The target is the DNA polymerase III subunit chi from Neisseriales.

Target sequence: MTQIDFYHHVADPAGFACRLAATVIRHGERLTVLLADEAALAGFDTRLWSFPPQGFVPHVRLDDPLAAETPVLLTTALPATPVTGVLLNLSLGEPANFTAYPRILEIVGEDDAQLARARDVARAYKRAGLDTTYHDMAGR

Starting antibody Fv, with heavy (HC) and light (LC) chains each numbered sequentially: VH: QVQLVQSGAEVKKPGASVKVSCKASGYRFRYDFMNWVRQAPGQGLEWMGEILAAGGNTYYDEKFQGRVTMTRDTSISTAYMELSRLRSDDTAVYYCARSKLLGDGSFDYWGQGTTVTVSS VL: DIQMTQSPSFLSASVGDRVTITCRASQSIGSYLAWYQQKPEKAPKRLIYKASILASGVPSRFSGSGSGTEFTLTISSLQPEDFATYYCQQSKHYPTTFGQGTKLEIK

In silico complex, binder last:
Amino acid sequence: MTQIDFYHHVADPAGFACRLAATVIRHGERLTVLLADEAALAGFDTRLWSFPPQGFVPHVRLDDPLAAETPVLLTTALPATPVTGVLLNLSLGEPANFTAYPRILEIVGEDDAQLARARDVARAYKRAGLDTTYHDMAGR
Amino acid sequence: QVQLVQSGAEVKKPGASVKVSCKASGYRFRYDFMNWVRQAPGQGLEWMGEILAAGGNTYYDEKFQGRVTMTRDTSISTAYMELSRLRSDDTAVYYCARSKLLGDGSFDYWGQGTTVTVSS
Amino acid sequence: DIQMTQSPSFLSASVGDRVTITCRASQSIGSYLAWYQQKPEKAPKRLIYKASILASGVPSRFSGSGSGTEFTLTISSLQPEDFATYYCQQSKHYPTTFGQGTKLEIK
Repeated sequence: MTQIDFYHHVADPAGFACRLAATVIRHGERLTVLLADEAALAGFDTRLWSFPPQGFVPHVRLDDPLAAETPVLLTTALPATPVTGVLLNLSLGEPANFTAYPRILEIVGEDDAQLARARDVARAYKRAGLDTTYHDMAGR
Repeated sequence: QVQLVQSGAEVKKPGASVKVSCKASGYRFRYDFMNWVRQAPGQGLEWMGEILAAGGNTYYDEKFQGRVTMTRDTSISTAYMELSRLRSDDTAVYYCARSKLLGDGSFDYWGQGTTVTVSS
Repeated sequence: DIQMTQSPSFLSASVGDRVTITCRASQSIGSYLAWYQQKPEKAPKRLIYKASILASGVPSRFSGSGSGTEFTLTISSLQPEDFATYYCQQSKHYPTTFGQGTKLEIK
């Protein structure tokens, strides 16, 4: 059954997403990152390249020839069959076929649009009966 | 500590409207739902709807659609419930109650209640 | 809408008794059930959430169990302050709904 992890009260969602990606691959997992559109993907790609001095987060687009060998995969559209066990959802709503993923990571920033999005996404996961854990990131 | 403090008792005639306020303190108001629940004399609890404080998004029980309006003012941490076209069977105690945006949907804190009496 | 049915509607018991109140949902709600205590002229107070988790500050003589469609609230040794009306609430589906209540009185 899909496990959902919500990280909320996040002051810097893009920076936190980079830290999550680094943590996931440090634990030996591969990660798919779903972004809302090509502009968001380009922005996150740029942020990953400039992410902290000790670490490089190897990443390519999902359709890159090197995708099978790369731990972090960026996309704006999920494949019909998951290619990783962990999905980081940076899109505008719950992912299509979200029950196909063993684990989904959700980040909730502090602006009104992100809180409204979190409401709708959380309702979808709750309606599906998914196991959900909430991590309060206030002051971190 | 979390507190929800509601406006005082109201007496109204049929056809009028009532607006009940709920002032929150002790938590980050914009991050959670405010729910409205009423209880007619000698009766059980009846959920009316919810509002997300951040964006003002609402969901109303079908029974109150068209008569209820829920709003908030985040600058003073206050939620409002307005019920229009009142009738005698709207006589009840009206409670505000918080639920967490990311939680199980139960109500962890309740206001003291506001008695609304509708009499001809 | 999910209908929540409590039984019994009325219960008479003595201090020290073990009391069990049941709540049945008209369809599965998983573990999205809460229990509330309401005393006369007071707002409800949450006792149990997520079917079995004790709310902060609630005495350990209160416990909840169940999942799916059948749920119970148990008071292991009834105290004088426990005489009240008890409500269950499902929060899986909109609209969230309450049981009709169980009034617990002194025998």

All structures and binding outcomes here are computational estimates, and none has been measured.

## Trial 1: HC position 57

The swap HC p.Asn57Asp is expected to enhance affinity greatly. HC Asn57, in CDR-H2, rests against target Arg119. Aspartate has nearly the same shape and keeps that contact, while its negative charge adds a salt bridge to the arginine, the likely source of the gain. This variant becomes the working design, the best so far and the basis for the next comparison.

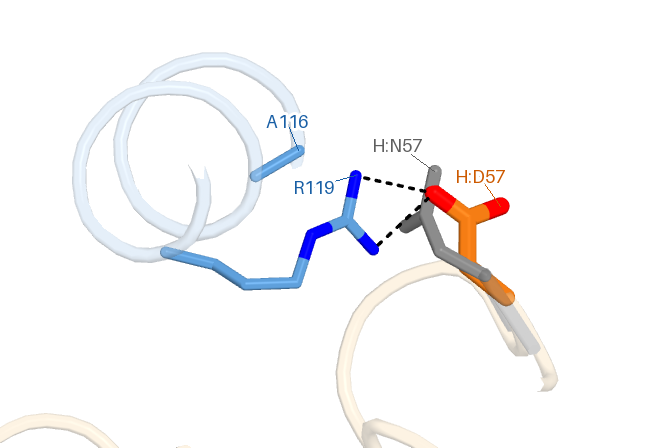
HC p.Asn57Asp, with the old side chain in gray, the new one in orange, and target Ala116 and Arg119 in blue. Each close-up shows one of several predicted models, with close polar atoms joined by dashes; the discussion ignores those that don't recur across predictions.

## Trial 2: HC position 102

With HC p.Leu102Ile, predicted affinity decreases sharply. HC Leu102, in CDR-H3, nestles against Phe6, His8 and Tyr134 on the target's strands. Isoleucine keeps these partners and adds target Val108, while LC Tyr32 gains a hydrogen bond to the backbone of target Leu130. These contacts do not explain the loss, though branching closer to the backbone may fit poorly here. Leucine stays.

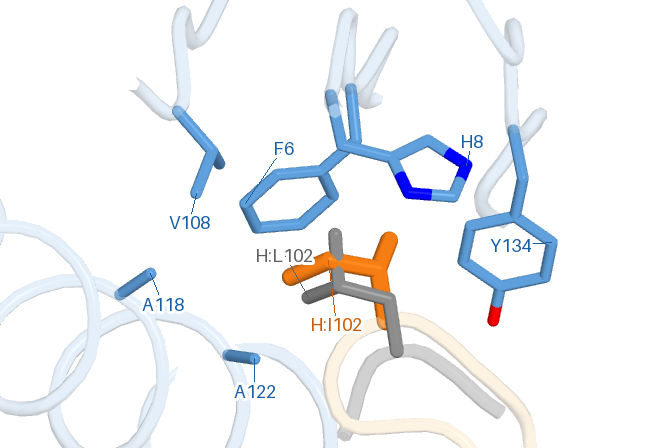
HC p.Leu102Ile among target Phe6, His8, Val108 and Tyr134.

## Trial 3: HC position 31

HC p.Tyr31Thr leaves predicted affinity about the same. At this CDR-H1 position, both tyrosine and the much smaller threonine touch target His9 and Leu115, which suggests that the aromatic ring is dispensable. With nothing gained, the working design keeps tyrosine.

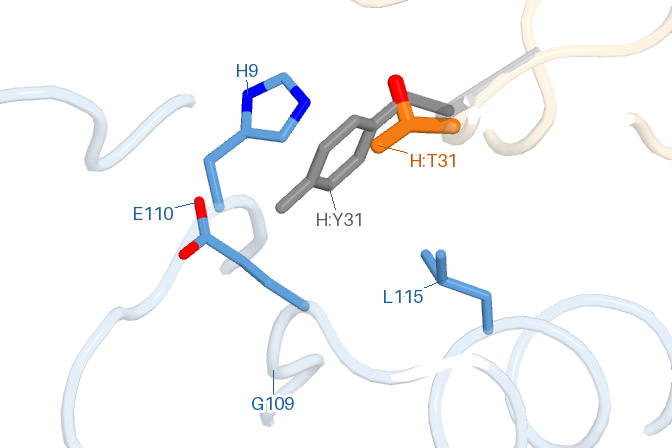
HC p.Tyr31Thr beside target His9, Glu110 and Leu115.

## Trial 4: HC position 33

HC p.Phe33Ile is roughly neutral in the calculation. HC Phe33, in CDR-H1, lies against target Arg119, which isoleucine only grazes. The arginine changes partners, losing its contact and salt bridge with HC Asp57 and pairing with HC Glu50, while HC Leu52 meets target Ala116. The gains and losses may cancel, and the swap is not kept.

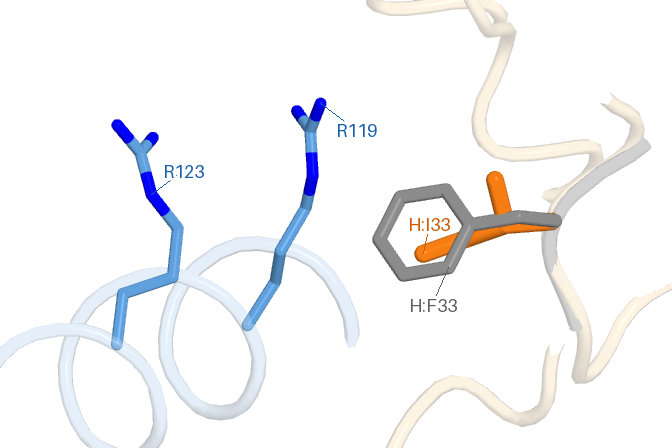
HC p.Phe33Ile with target Arg119 and Arg123.

## Trial 5: HC position 52

HC p.Leu52Tyr makes a far poorer predicted binder. In the working design, HC Leu52 of CDR-H2 just brushes Leu115, Ala116 and Arg119 on a target helix. The variant cannot be placed reliably on the target, so there are no new contacts to interpret. Tyrosine may simply be too bulky, and leucine remains.

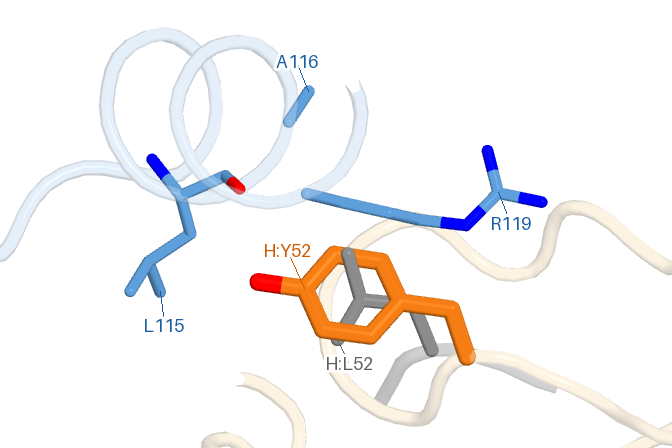
HC p.Leu52Tyr near target Leu115, Ala116 and Arg119.

## Trial 6: HC position 57

HC p.Asp57Ala is predicted to destabilize the complex severely. Without the carboxylate, the salt bridge to target Arg119 disappears, and the remaining methyl group scarcely reaches that residue. HC Ala54 also loses contact with target Asp112. Together with trial 1, this points to the negative charge as what matters at HC position 57, and aspartate is retained.

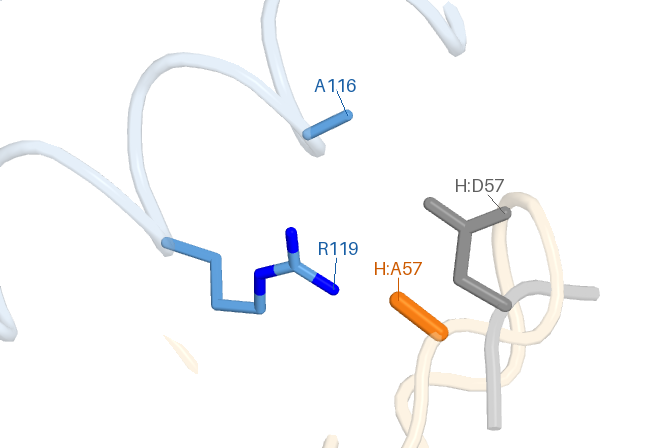
HC p.Asp57Ala opposite target Ala116 and Arg119.

## Trial 7: HC position 102

HC p.Leu102Phe is strongly disfavored by the calculation. Phenylalanine keeps leucine's contacts with target Phe6, His8 and Tyr134 and extends to Val108 and Ala118. As with isoleucine, touching more of the target comes with a worse result. All three side chains are hydrophobic, so the site probably selects for shape, and the working design keeps leucine.

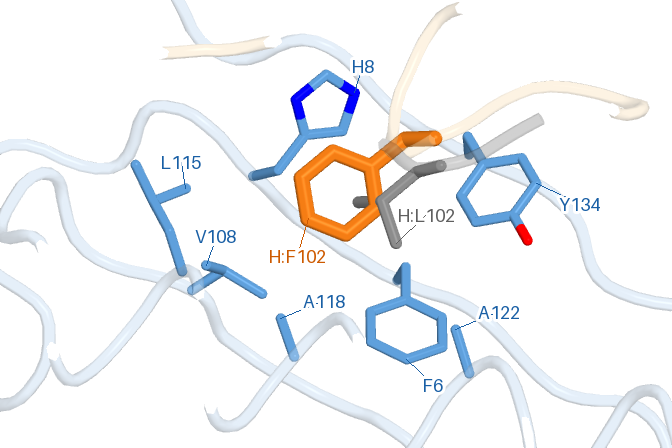
HC p.Leu102Phe among target Phe6, His8, Val108, Ala118 and Tyr134.

## Trial 8: LC position 94

With LC p.Tyr94Glu, predicted affinity increases. LC Tyr94, in CDR-L3, leans on target Arg123 and forms a hydrogen bond with it. Glutamate makes a salt bridge instead, and HC Phe33 gains contact with the same arginine. A charged partner seems to suit Arg123 better than a neutral hydroxyl, even with HC Glu50 already nearby. The swap joins the working design.

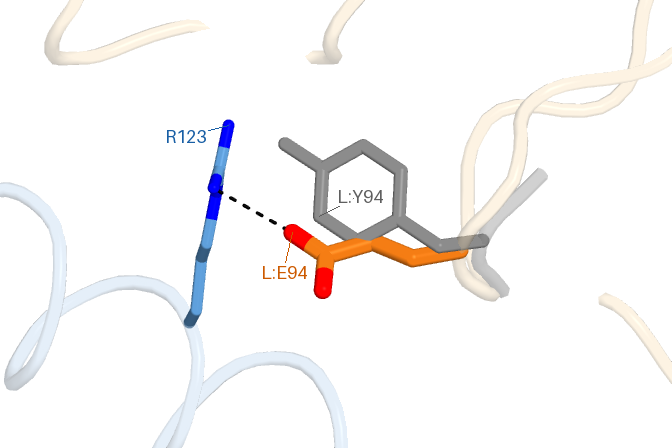
LC p.Tyr94Glu next to target Arg123.

## Trial 9: LC position 93

LC p.His93Asp has no clear effect on predicted affinity. LC His93, also in CDR-L3, has no consistent contact with the target, and aspartate only skims target Arg127 without forming a salt bridge. Merely placing an acid near an arginine is apparently not enough. Histidine stays.

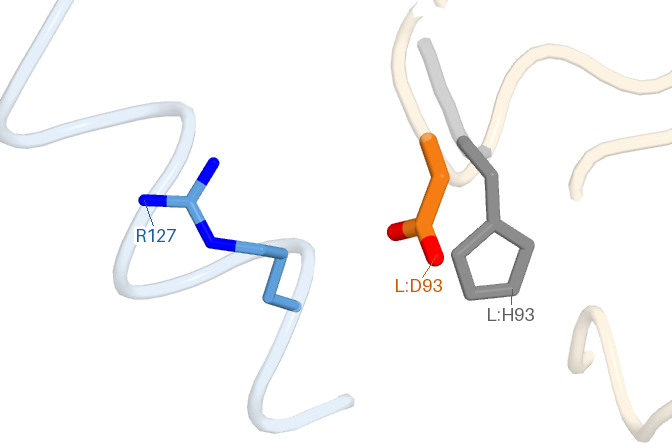
LC p.His93Asp near target Arg127.

## Trial 10: HC positions 50 and 54

The CDR-H2 pair HC p.Glu50Tyr/p.Ala54His is expected to reduce affinity greatly. Tyrosine offers target Arg123 a hydrogen bond in place of glutamate's salt bridge, and HC Phe33 loses contact with that arginine. Histidine touches target Asp112 and Leu115, as alanine does. Losing the charge pair is a plausible cause, but histidine's bulk could also matter, and this trial cannot separate them. Neither swap is kept.

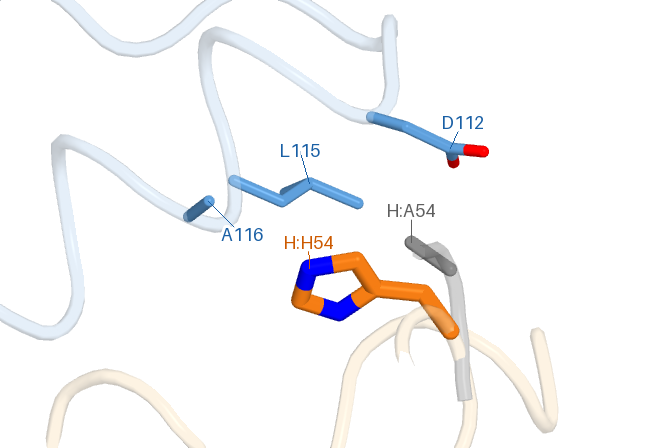
HC p.Ala54His beside target Asp112, Leu115 and Ala116.

## Trial 11: HC position 55

HC p.Gly55Phe gives a much poorer predicted binder. HC Gly55, in CDR-H2, hardly reaches target Asp112, whereas phenylalanine presses against Asp112, Leu115 and Ala116. Elsewhere, HC Leu102 meets target Val108, and new hydrogen bonds join the HC Gly103 backbone to target Tyr134 and LC Tyr32 to the target Leu130 backbone.

However, HC Arg30 and HC Tyr31 lose their hydrogen bonds to target Glu110, and HC Phe33 parts from target Arg119. Such widespread changes suggest that the ring shifts how the antibody sits. Glycine is retained.

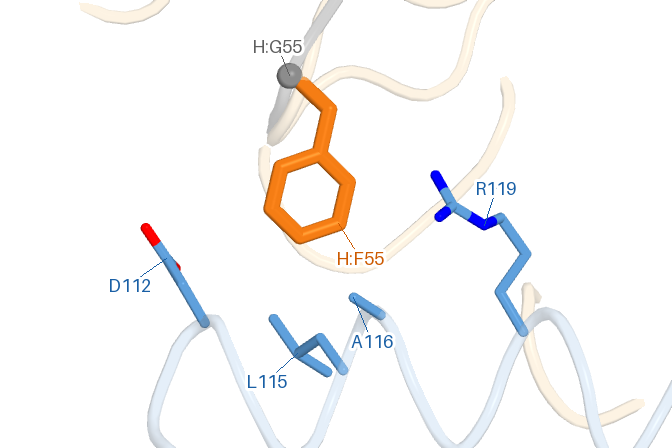
HC p.Gly55Phe, with the old binder laid onto the new pose, near target Asp112, Leu115, Ala116 and Arg119.

## Trial 12: HC position 31 and LC position 30

The combination HC p.Tyr31Leu/LC p.Gly30Tyr is predicted to stabilize the complex. HC Leu31 keeps tyrosine's contacts with target His9 and Leu115 but gives up the contact and hydrogen bond with Glu110. In CDR-L1, where glycine has no lasting contact, LC Tyr30 lies against target Ala128 and Gly129 at the end of the helix. LC His93 also settles against target Arg127.

The added light-chain surface could account for the gain, but neither swap is tested alone. Both enter the working design.

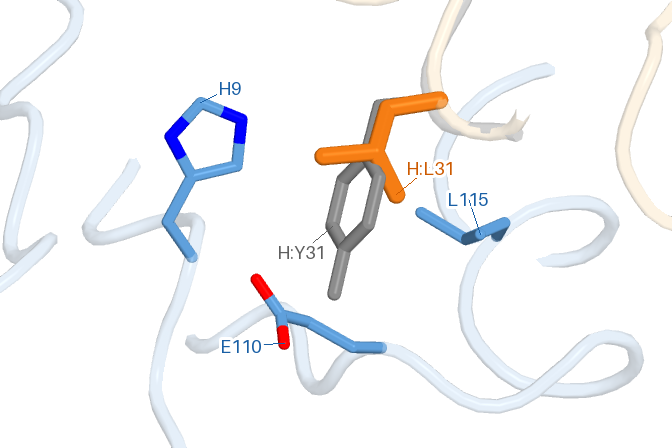
HC p.Tyr31Leu with target His9, Glu110 and Leu115.

## Trial 13: HC positions 31 and 55

With HC p.Leu31Tyr/p.Gly55Glu, predicted affinity decreases. The restored tyrosine regains contact with target Glu110, glutamate meets target Asp112 and Ala116, and HC Leu52 sits more closely against target Ala116 and Arg119. An acid beside Asp112 may be repelled, or, as trial 11 suggests, there may be little room for a side chain. The return to tyrosine could contribute too, and both swaps are dropped.

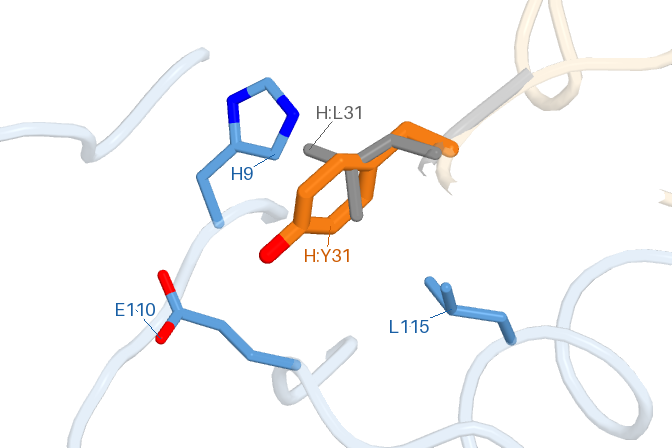
HC p.Leu31Tyr beside target His9, Glu110 and Leu115.

## Trial 14: HC position 52

HC p.Leu52Phe is disfavored by the calculation. Phenylalanine makes fuller contact than leucine with target Leu115, Ala116 and Arg119, but HC Leu101 in CDR-H3 trades its contact with target Leu115 for one with Ala118. Since tyrosine also fares poorly at HC position 52, an aromatic ring probably crowds this part of the interface. The working design is unchanged.

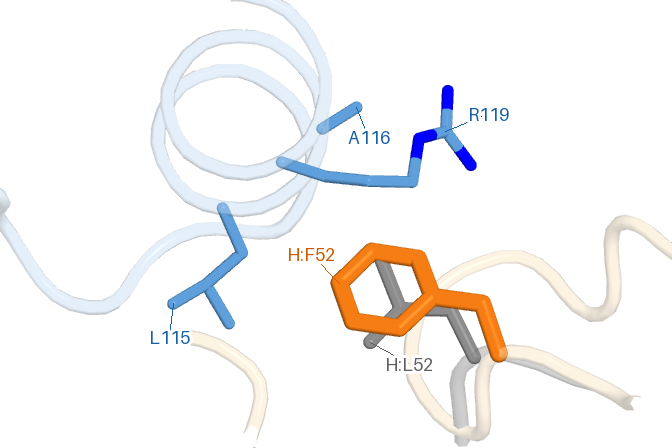
HC p.Leu52Phe against target Leu115, Ala116 and Arg119.

## The resulting design

The best design overall comes from trial 12 and carries HC p.Tyr31Leu/p.Asn57Asp and LC p.Gly30Tyr/p.Tyr94Glu. It is a far better predicted binder than the starting antibody, and its interface is modelled with confidence.

Final sequence: VH: QVQLVQSGAEVKKPGASVKVSCKASGYRFRLDFMNWVRQAPGQGLEWMGEILAAGGDTYYDEKFQGRVTMTRDTSISTAYMELSRLRSDDTAVYYCARSKLLGDGSFDYWGQGTTVTVSS VL: DIQMTQSPSFLSASVGDRVTITCRASQSIYSYLAWYQQKPEKAPKRLIYKASILASGVPSRFSGSGSGTEFTLTISSLQPEDFATYYCQQSKHEPTTFGQGTKLEIK

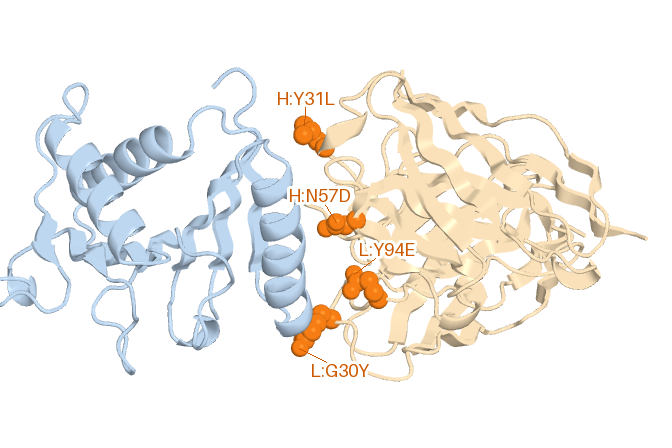
The whole final complex, with the target in pale blue, the binder in pale orange and the side chains that differ from the start as orange spheres.

## What this target wants from a binder

The predictions favor acidic side chains that pair directly with the arginines of the target helix: HC Asp57 with Arg119, HC Glu50 with Arg123, and LC Glu94 with both Arg123 and Arg127 in the final model. The target's acidic Glu110 and Asp112 are met by HC Arg28 and HC Arg30, although no trial varies these.

Among the nonpolar contacts, the calculation strongly prefers leucine at HC position 102, facing target Phe6, His8 and Tyr134. HC Leu31, HC Ala54 and HC Leu101 gather around target Leu115, and HC positions 31 and 33 tolerate some variation. LC Tyr30, favored together with HC Leu31, extends the interface to target Ala128 and Gly129.

The predictions argue against removing the charge of HC Asp57, putting an aromatic ring at HC position 52, replacing HC Gly55 with a large residue, or exchanging HC Leu102 for isoleucine or phenylalanine. They also disfavor replacing HC Glu50 with tyrosine while enlarging HC Ala54. On this surface, they favor well-placed charges and side chains of the right shape over simply touching more of the target.